Client: The target is a ParB/Sulfiredoxin domain-containing protein from Chitinophagaceae. The site mixes exposed hydrophobic side chains with acidic and basic ones, so a binder has to cover greasy surface while accommodating the charges beside it. The starting design is a 90-residue minibinder.

Target: MLKIISKENLATFIVENEIALIPTHAKLSLPIINRMYRKMSAGIRFPAIKVEGRLICDGHHRYLASLLAKFPLERIPGMITSATSGVQWTSVCFEETDWDTSEEINFLNAQDAEYNNIDIAELAVLLQ

Starting design: MRRNPRLEREEAERALEIWREQRSFRELQKYIASVYRENGSADAVLSVLEEMSRETSDPELKPRIRFLRLRLEKVRDGKLDVSEDTLTGY

Here is the predicted structure of the unmutated complex.
Amino acid sequence: MLKIISKENLATFIVENEIALIPTHAKLSLPIINRMYRKMSAGIRFPAIKVEGRLICDGHHRYLASLLAKFPLERIPGMITSATSGVQWTSVCFEETDWDTSEEINFLNAQDAEYNNIDIAELAVLLQ
Amino acid sequence: MRRNPRLEREEAERALEIWREQRSFRELQKYIASVYRENGSADAVLSVLEEMSRETSDPELKPRIRFLRLRLEKVRDGKLDVSEDTLTGY
């Protein structure tokens, strides 16, 4: 049974767990995390995240979703600029606003299906 | 249109070359991110690339150009970081 990731249960998860990587973003979108969580819980694979030292360079949403779904992601080297600095997970704002439009969600679903070598219809069935 | 139109066309031709040779949307995204970072915009390059896509027999390119435009709107609005790899929406 899939669990909905709320602002509250995510905050609890962060406090109660020792999260190894350090975010470099101050804001993330809860609806994006939730969609990735559902997909990972259904066995959908996602690309590697990018990491330098302990800093996440790319893939914040899917990193958190992967921890929640217990779905390990590969890591590849990222690049850090002089503007890149770590923040604490407890200071990240998890926005309720969906950053993706319906059109983008449809494109991302097609992209995820292609990455996993399944039809978009198969993906839709898996996510029911 | 005040940018050098020849430079914009060269950038669009490079994007098309990357797409055709590598068949990789991620490599196309990385290149467009670099154009955005260098110039503060990629709208002109995407417009030229869109014109070129109408002349190709590759039906996959147009939707990917549209997706890139939508992602760049988020970068402008501060909802997505610009980097070579962040236009994917992952």

How do the two meet?

Consultant: Every structure and outcome here is a computer prediction, unconfirmed by experiment. The binder's fourth helix lies against the target's stretch from W99 to L108, which includes the acidic D100, E103 and E104 and the aromatic F107. Binder F25, in the second helix, also meets F107, while the loop residues D81 and Y90 reach other parts of the site. Each variant is compared with the baseline, meaning the best design so far.

Client: What about L70R with K74R, in the fourth helix? Binder L70 rests against target E103 and E104, while K74 lies on W99 and forms a salt bridge with E104.

Consultant: That variant is a poorer predicted binder. R70 only grazes E104, while R74 keeps the salt bridge and hydrogen-bonds to the W99 backbone. Binder R26 also gains contact with target P47. Lost packing may outweigh the added positive charge, though neither substitution is isolated.

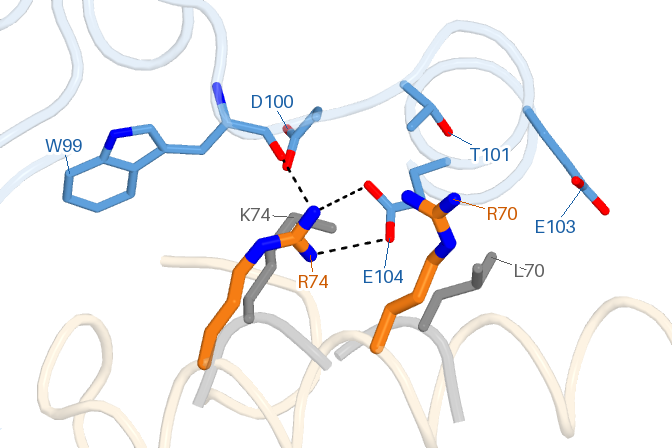
L70R and K74R near target W99, D100, E103 and E104, with old side chains in gray, new ones in orange and target residues in blue. The close-ups each come from a single predicted structure, whose polar contacts are dashed; the description keeps to bonds found in a majority of the models.

Client: And F25P with Y90F? Binder F25 touches target F107. Y90, at the binder's tail, nestles among M36, F46, P47, R62 and Q111, and hydrogen-bonds to Q111 and D112.

Consultant: The result is a far poorer predicted binder, with no reliable placement on the target. Proline removes an aromatic contact and can distort a helix, while phenylalanine lacks tyrosine's hydrogen-bonding hydroxyl. Either could be responsible.

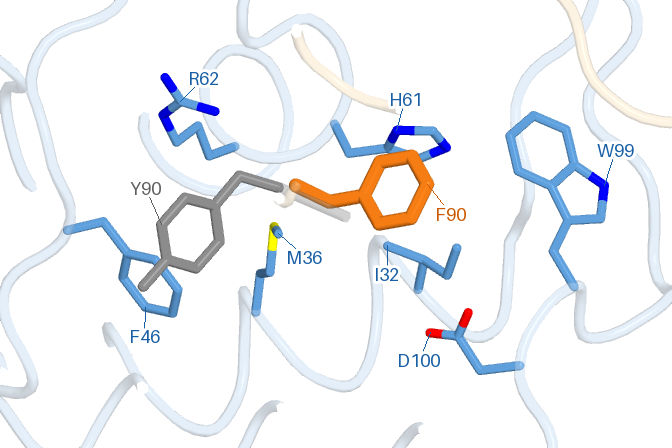
Y90F among target M36, F46, H61 and R62.

Client: Suppose F67L is paired with D81M. In the fourth helix, F67 sits against target E104, F107 and L108, and the loop residue D81 touches and hydrogen-bonds to target H25.

Consultant: This is a much poorer predicted binder, and its contacts are too uncertain to describe. Leucine may fill less of the space beside F107, and methionine cannot reproduce aspartate's hydrogen bonding, but their effects can't be separated.

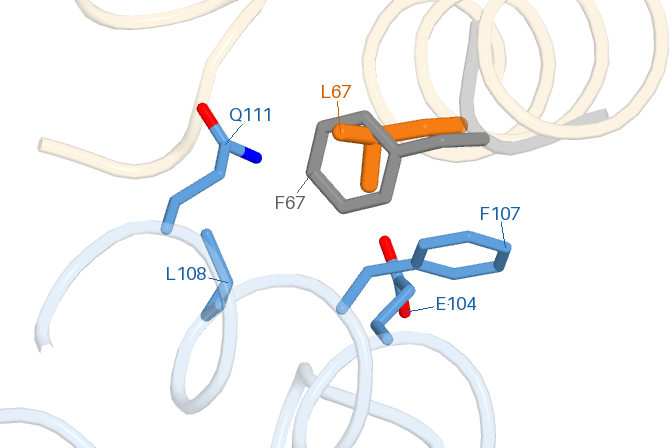
F67L beside target E104, F107, L108 and Q111.

Client: What does R71Q do alone? That fourth-helix arginine forms salt bridges with target D100 and E104.

Consultant: It makes a poorer predicted binder, without a dependable bound arrangement. Glutamine is polar but neutral, which suggests that these acids favor a positive partner here.

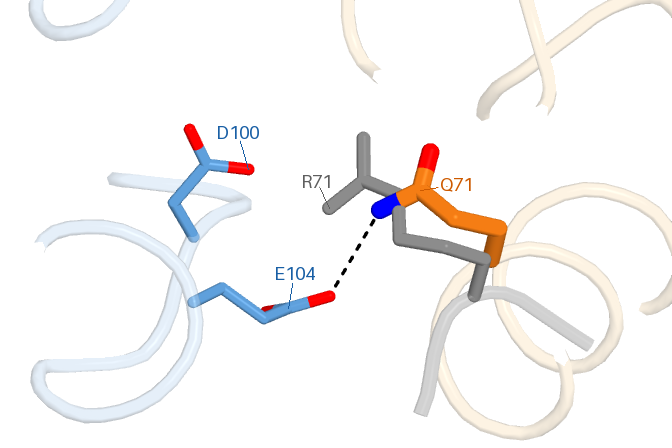
R71Q near target D100 and E104.

Client: How about R26K with L70Q? R26, in the second helix, sits near the similarly charged target R62, and L70 touches E103 and E104.

Consultant: Predicted binding is about the same, so the starting design remains the baseline. K26 has no consistent partner, and Q70 hydrogen-bonds to E103. That bond may compensate for leucine's packing, although the change at 26 clouds the comparison.

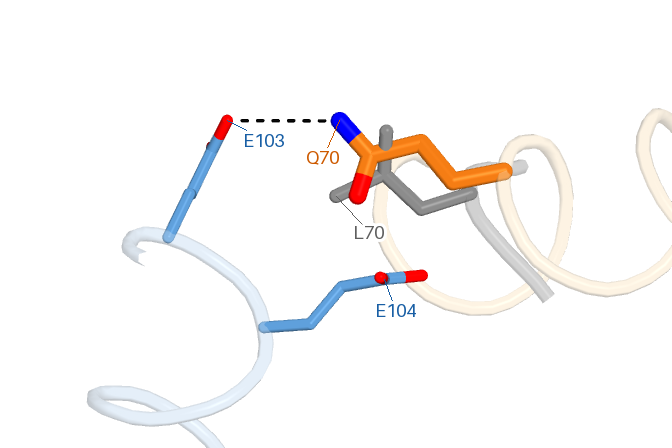
L70Q beside target E103 and E104.

Client: And L70M alone, replacing that same leucine against E103 and E104?

Consultant: It is neither a better nor a poorer predicted binder to any clear degree, and isn't kept. Methionine lies against both glutamates, plausibly because a flexible hydrophobic chain covers their carbon segments much as leucine does.

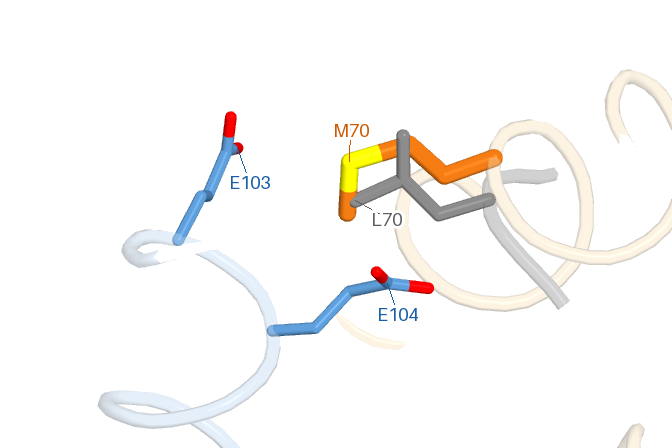
L70M beside target E103 and E104.

Client: Take K74P with G89H. Binder K74 contacts target W99 and pairs with E104, while G89, in the tail loop, only brushes M36 and L108.

Consultant: Together they give a far poorer predicted binder whose position on the target is unresolved. Proline removes the charge and may disrupt the fourth helix. Histidine could also crowd the tail or restrict a backbone that glycine leaves flexible.

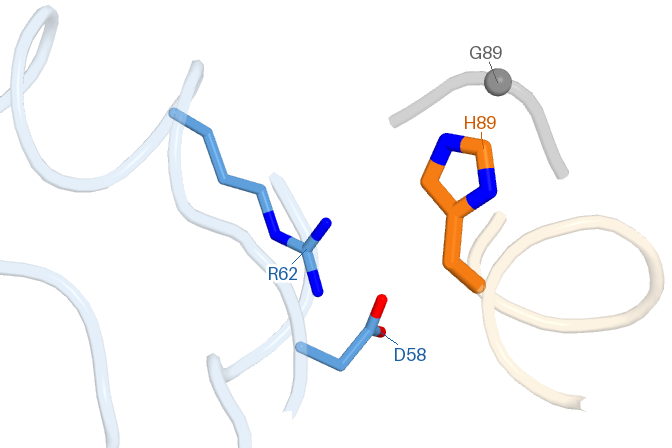
G89H, overlaid on the earlier design's pose, with target D58 and R62.

Client: What if F67L comes with D81H? The original residues again face target E104, F107 and L108, and target H25, respectively.

Consultant: That too is a much poorer predicted binder, with no trustworthy pose. Both variants containing F67L fare badly, but both also replace D81, so the loss can't be assigned to the missing ring alone.

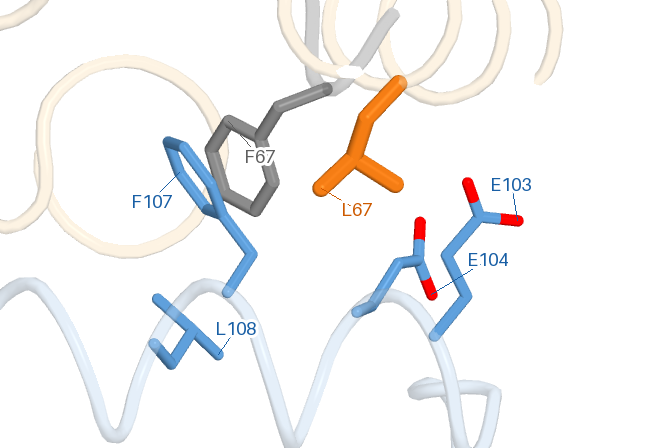
F67L with target E103, E104, F107 and L108.

Client: And K74Y with D81H, changing the lysine at target W99 and E104 along with the aspartate at H25?

Consultant: A far poorer predicted binder results, and its new contacts can't be established. Tyrosine cannot form lysine's salt bridge, and histidine may not replace aspartate's bond to H25. Either loss could matter.

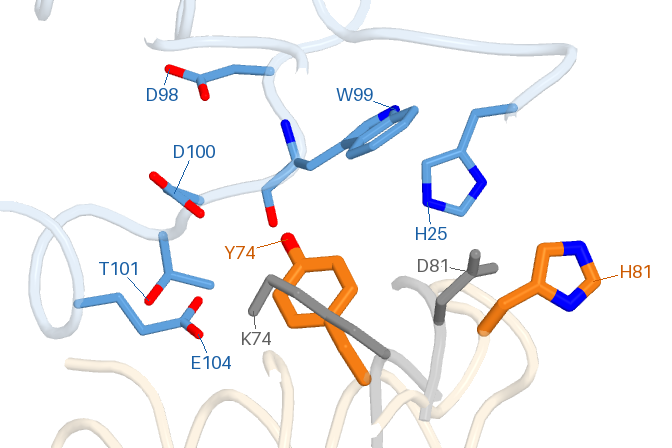
K74Y and D81H, overlaid on the earlier design's pose, with target H25, W99, D100 and E104.

Client: What happens with R64V and R71K? Both are in the fourth helix, where R64 leans on target F107 and R71 pairs with D100 and E104.

Consultant: This variant is a far better predicted binder and becomes the baseline. V64 still touches F107, and K71 keeps the salt bridge to D100. Elsewhere, binder F25 gains contact with target Q111 and binder D85 gains hydrogen bonds with D58 and the H60 backbone, while Y90 loses its hydrogen bond to Q111.

A compact hydrophobic valine may suit F107 better than a long, charged arginine, and lysine preserves the charge that R71Q removes. The more distant changes suggest that the binder settles a little differently, but neither substitution can take the credit alone.

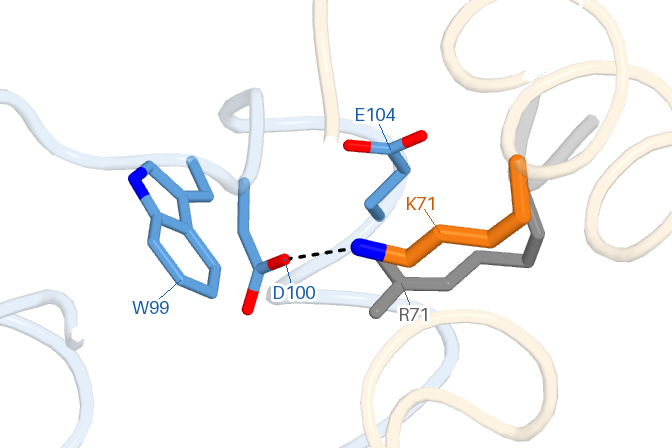
R71K near target W99, D100 and E104.

Client: On that baseline, the binder's loop residue L80 rests on target W99. What does L80E do?

Consultant: It yields a far poorer predicted binder. E80 still meets W99, while binder P63 loses contact with target F107. The likely cost is placing a carboxylate, which prefers water, against an aromatic ring in an already acidic stretch. A contact can persist even when its chemistry becomes unfavorable.

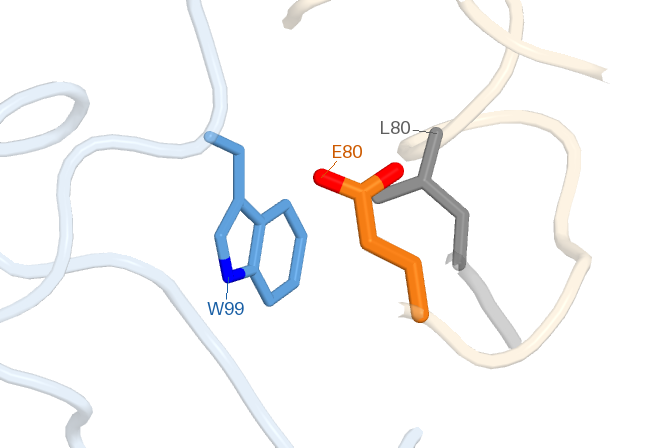
L80E beside target W99.

Client: And L70Y? In this baseline, the leucine lies against target E104.

Consultant: Tyrosine makes it a much poorer predicted binder. Y70 contacts E103 instead, binder R66 loses its packing against E103, and the D85 backbone loses its hydrogen bond to target D58. Since methionine and glutamine are tolerated in the starting design, the bulky, rigid ring may be displacing its neighbors.

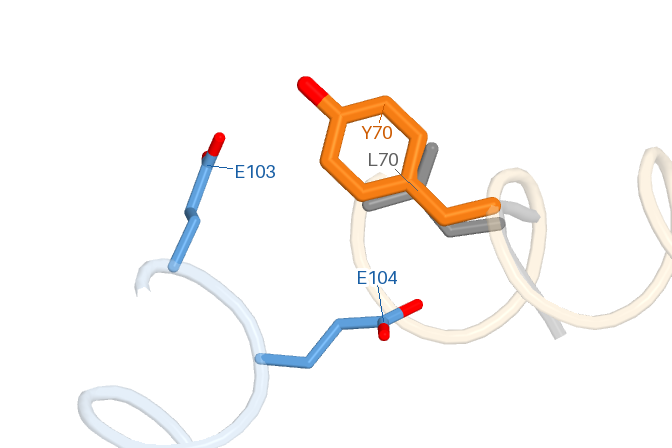
L70Y beside target E103 and E104.

Client: What about R37N? This second-helix arginine has only glancing contact with target M79.

Consultant: Predicted binding is essentially unchanged, and the baseline stays. N37 has no lasting contact. Binder R26 gains a salt bridge to target D58 and L70 touches E103, but binder K30 approaches the positive target K50. These shifts may cancel, or position 37 may simply be peripheral.

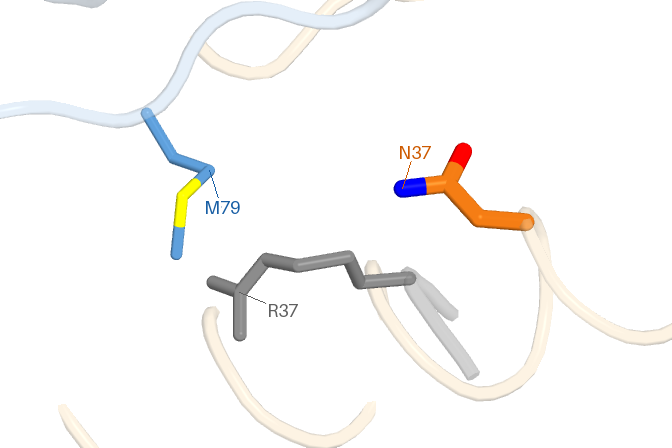
R37N near target M79.

Client: Consider F67N with E84R. Binder F67 contacts target E104, F107 and L108, and E84, in the fifth helix, forms a salt bridge with target K50.

Consultant: That pair gives a far poorer predicted binder, which can't be placed with confidence. Asparagine gives up a broad hydrophobic face, and arginine could turn attraction to K50 into repulsion. Both are plausible causes.

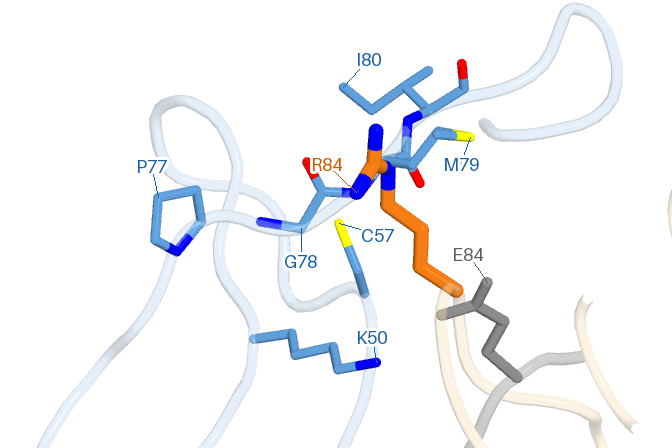
E84R, overlaid on the earlier design's pose, with target K50, C57 and M79.

Client: How does K30D fare? In the baseline, this second-helix lysine has no stable contact with the target.

Consultant: It is a better predicted binder, and the substitution is carried forward. D30 forms a salt bridge with target K50. Binder R26 gains a salt bridge to D58 and a hydrogen bond to the A48 backbone, while binder D85 loses its packing and backbone hydrogen bond with D58. The charge reversal probably helps by giving K50 a complementary partner.

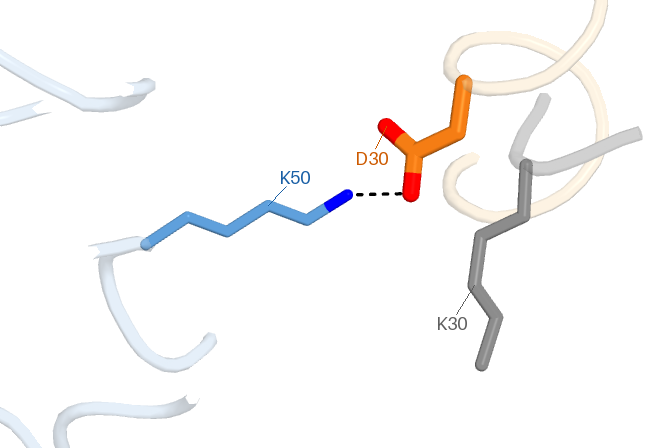
K30D beside target K50.

Client: And T86V, in the fifth helix, where threonine just skims target H25 and W99?

Consultant: It is a comparable predicted binder and isn't adopted. V86 settles against W99, but binder S83 loses its hydrogen bond to H25 and Y90 loses contact with target M36. The local gain may be offset by those losses.

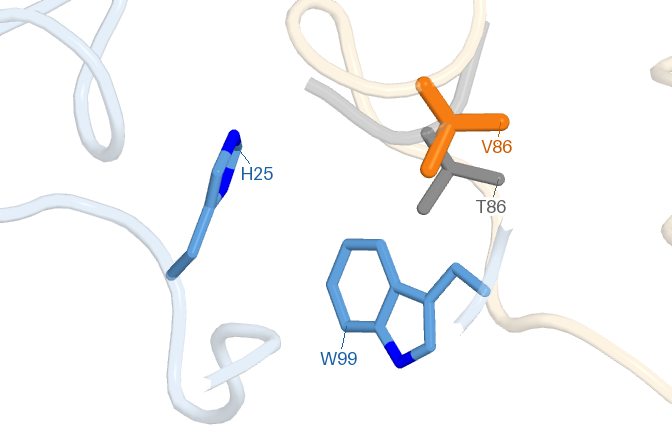
T86V near target H25 and W99.

Client: Which design comes out best overall?

Consultant: The one carrying K30D, R64V and R71K. It is a far better predicted binder than the starting design, and its interface is modelled with confidence.

Final design: MRRNPRLEREEAERALEIWREQRSFRELQDYIASVYRENGSADAVLSVLEEMSRETSDPELKPVIRFLRLKLEKVRDGKLDVSEDTLTGY

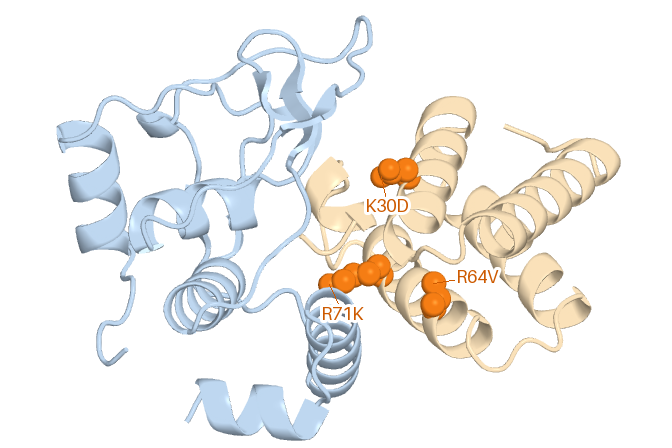
The whole final complex, with the target in pale blue, the binder in pale orange and side chains that differ from the start as orange spheres.

Client: So what does this target want from a binder?

Consultant: The predictions favor hydrophobic cover over target F107 and its neighbors, supplied by binder F25, P63, V64 and F67, along with leucine at 80 against W99. Binder Y90 fits among target M36, F46, R62 and L108 and hydrogen-bonds to D112. The case for keeping aromatics at 25, 67 and 90 is suggestive, since they are only ever changed in pairs of substitutions.

Around that cover, they favor matched charges. In the final design, binder K71 pairs with target D100 and E104, and K74 with E104. Acidic binder residues serve the target's lysines, with D30 facing K50 and D81 facing K27. Position 70 accepts leucine or methionine, and apparently glutamine.

They argue against tyrosine at 70, an acid at 80 and neutral glutamine at 71. With less certainty about the individual cause, they also disfavor arginine at 70 or 84, replacing D81, and prolines in the contacting helices.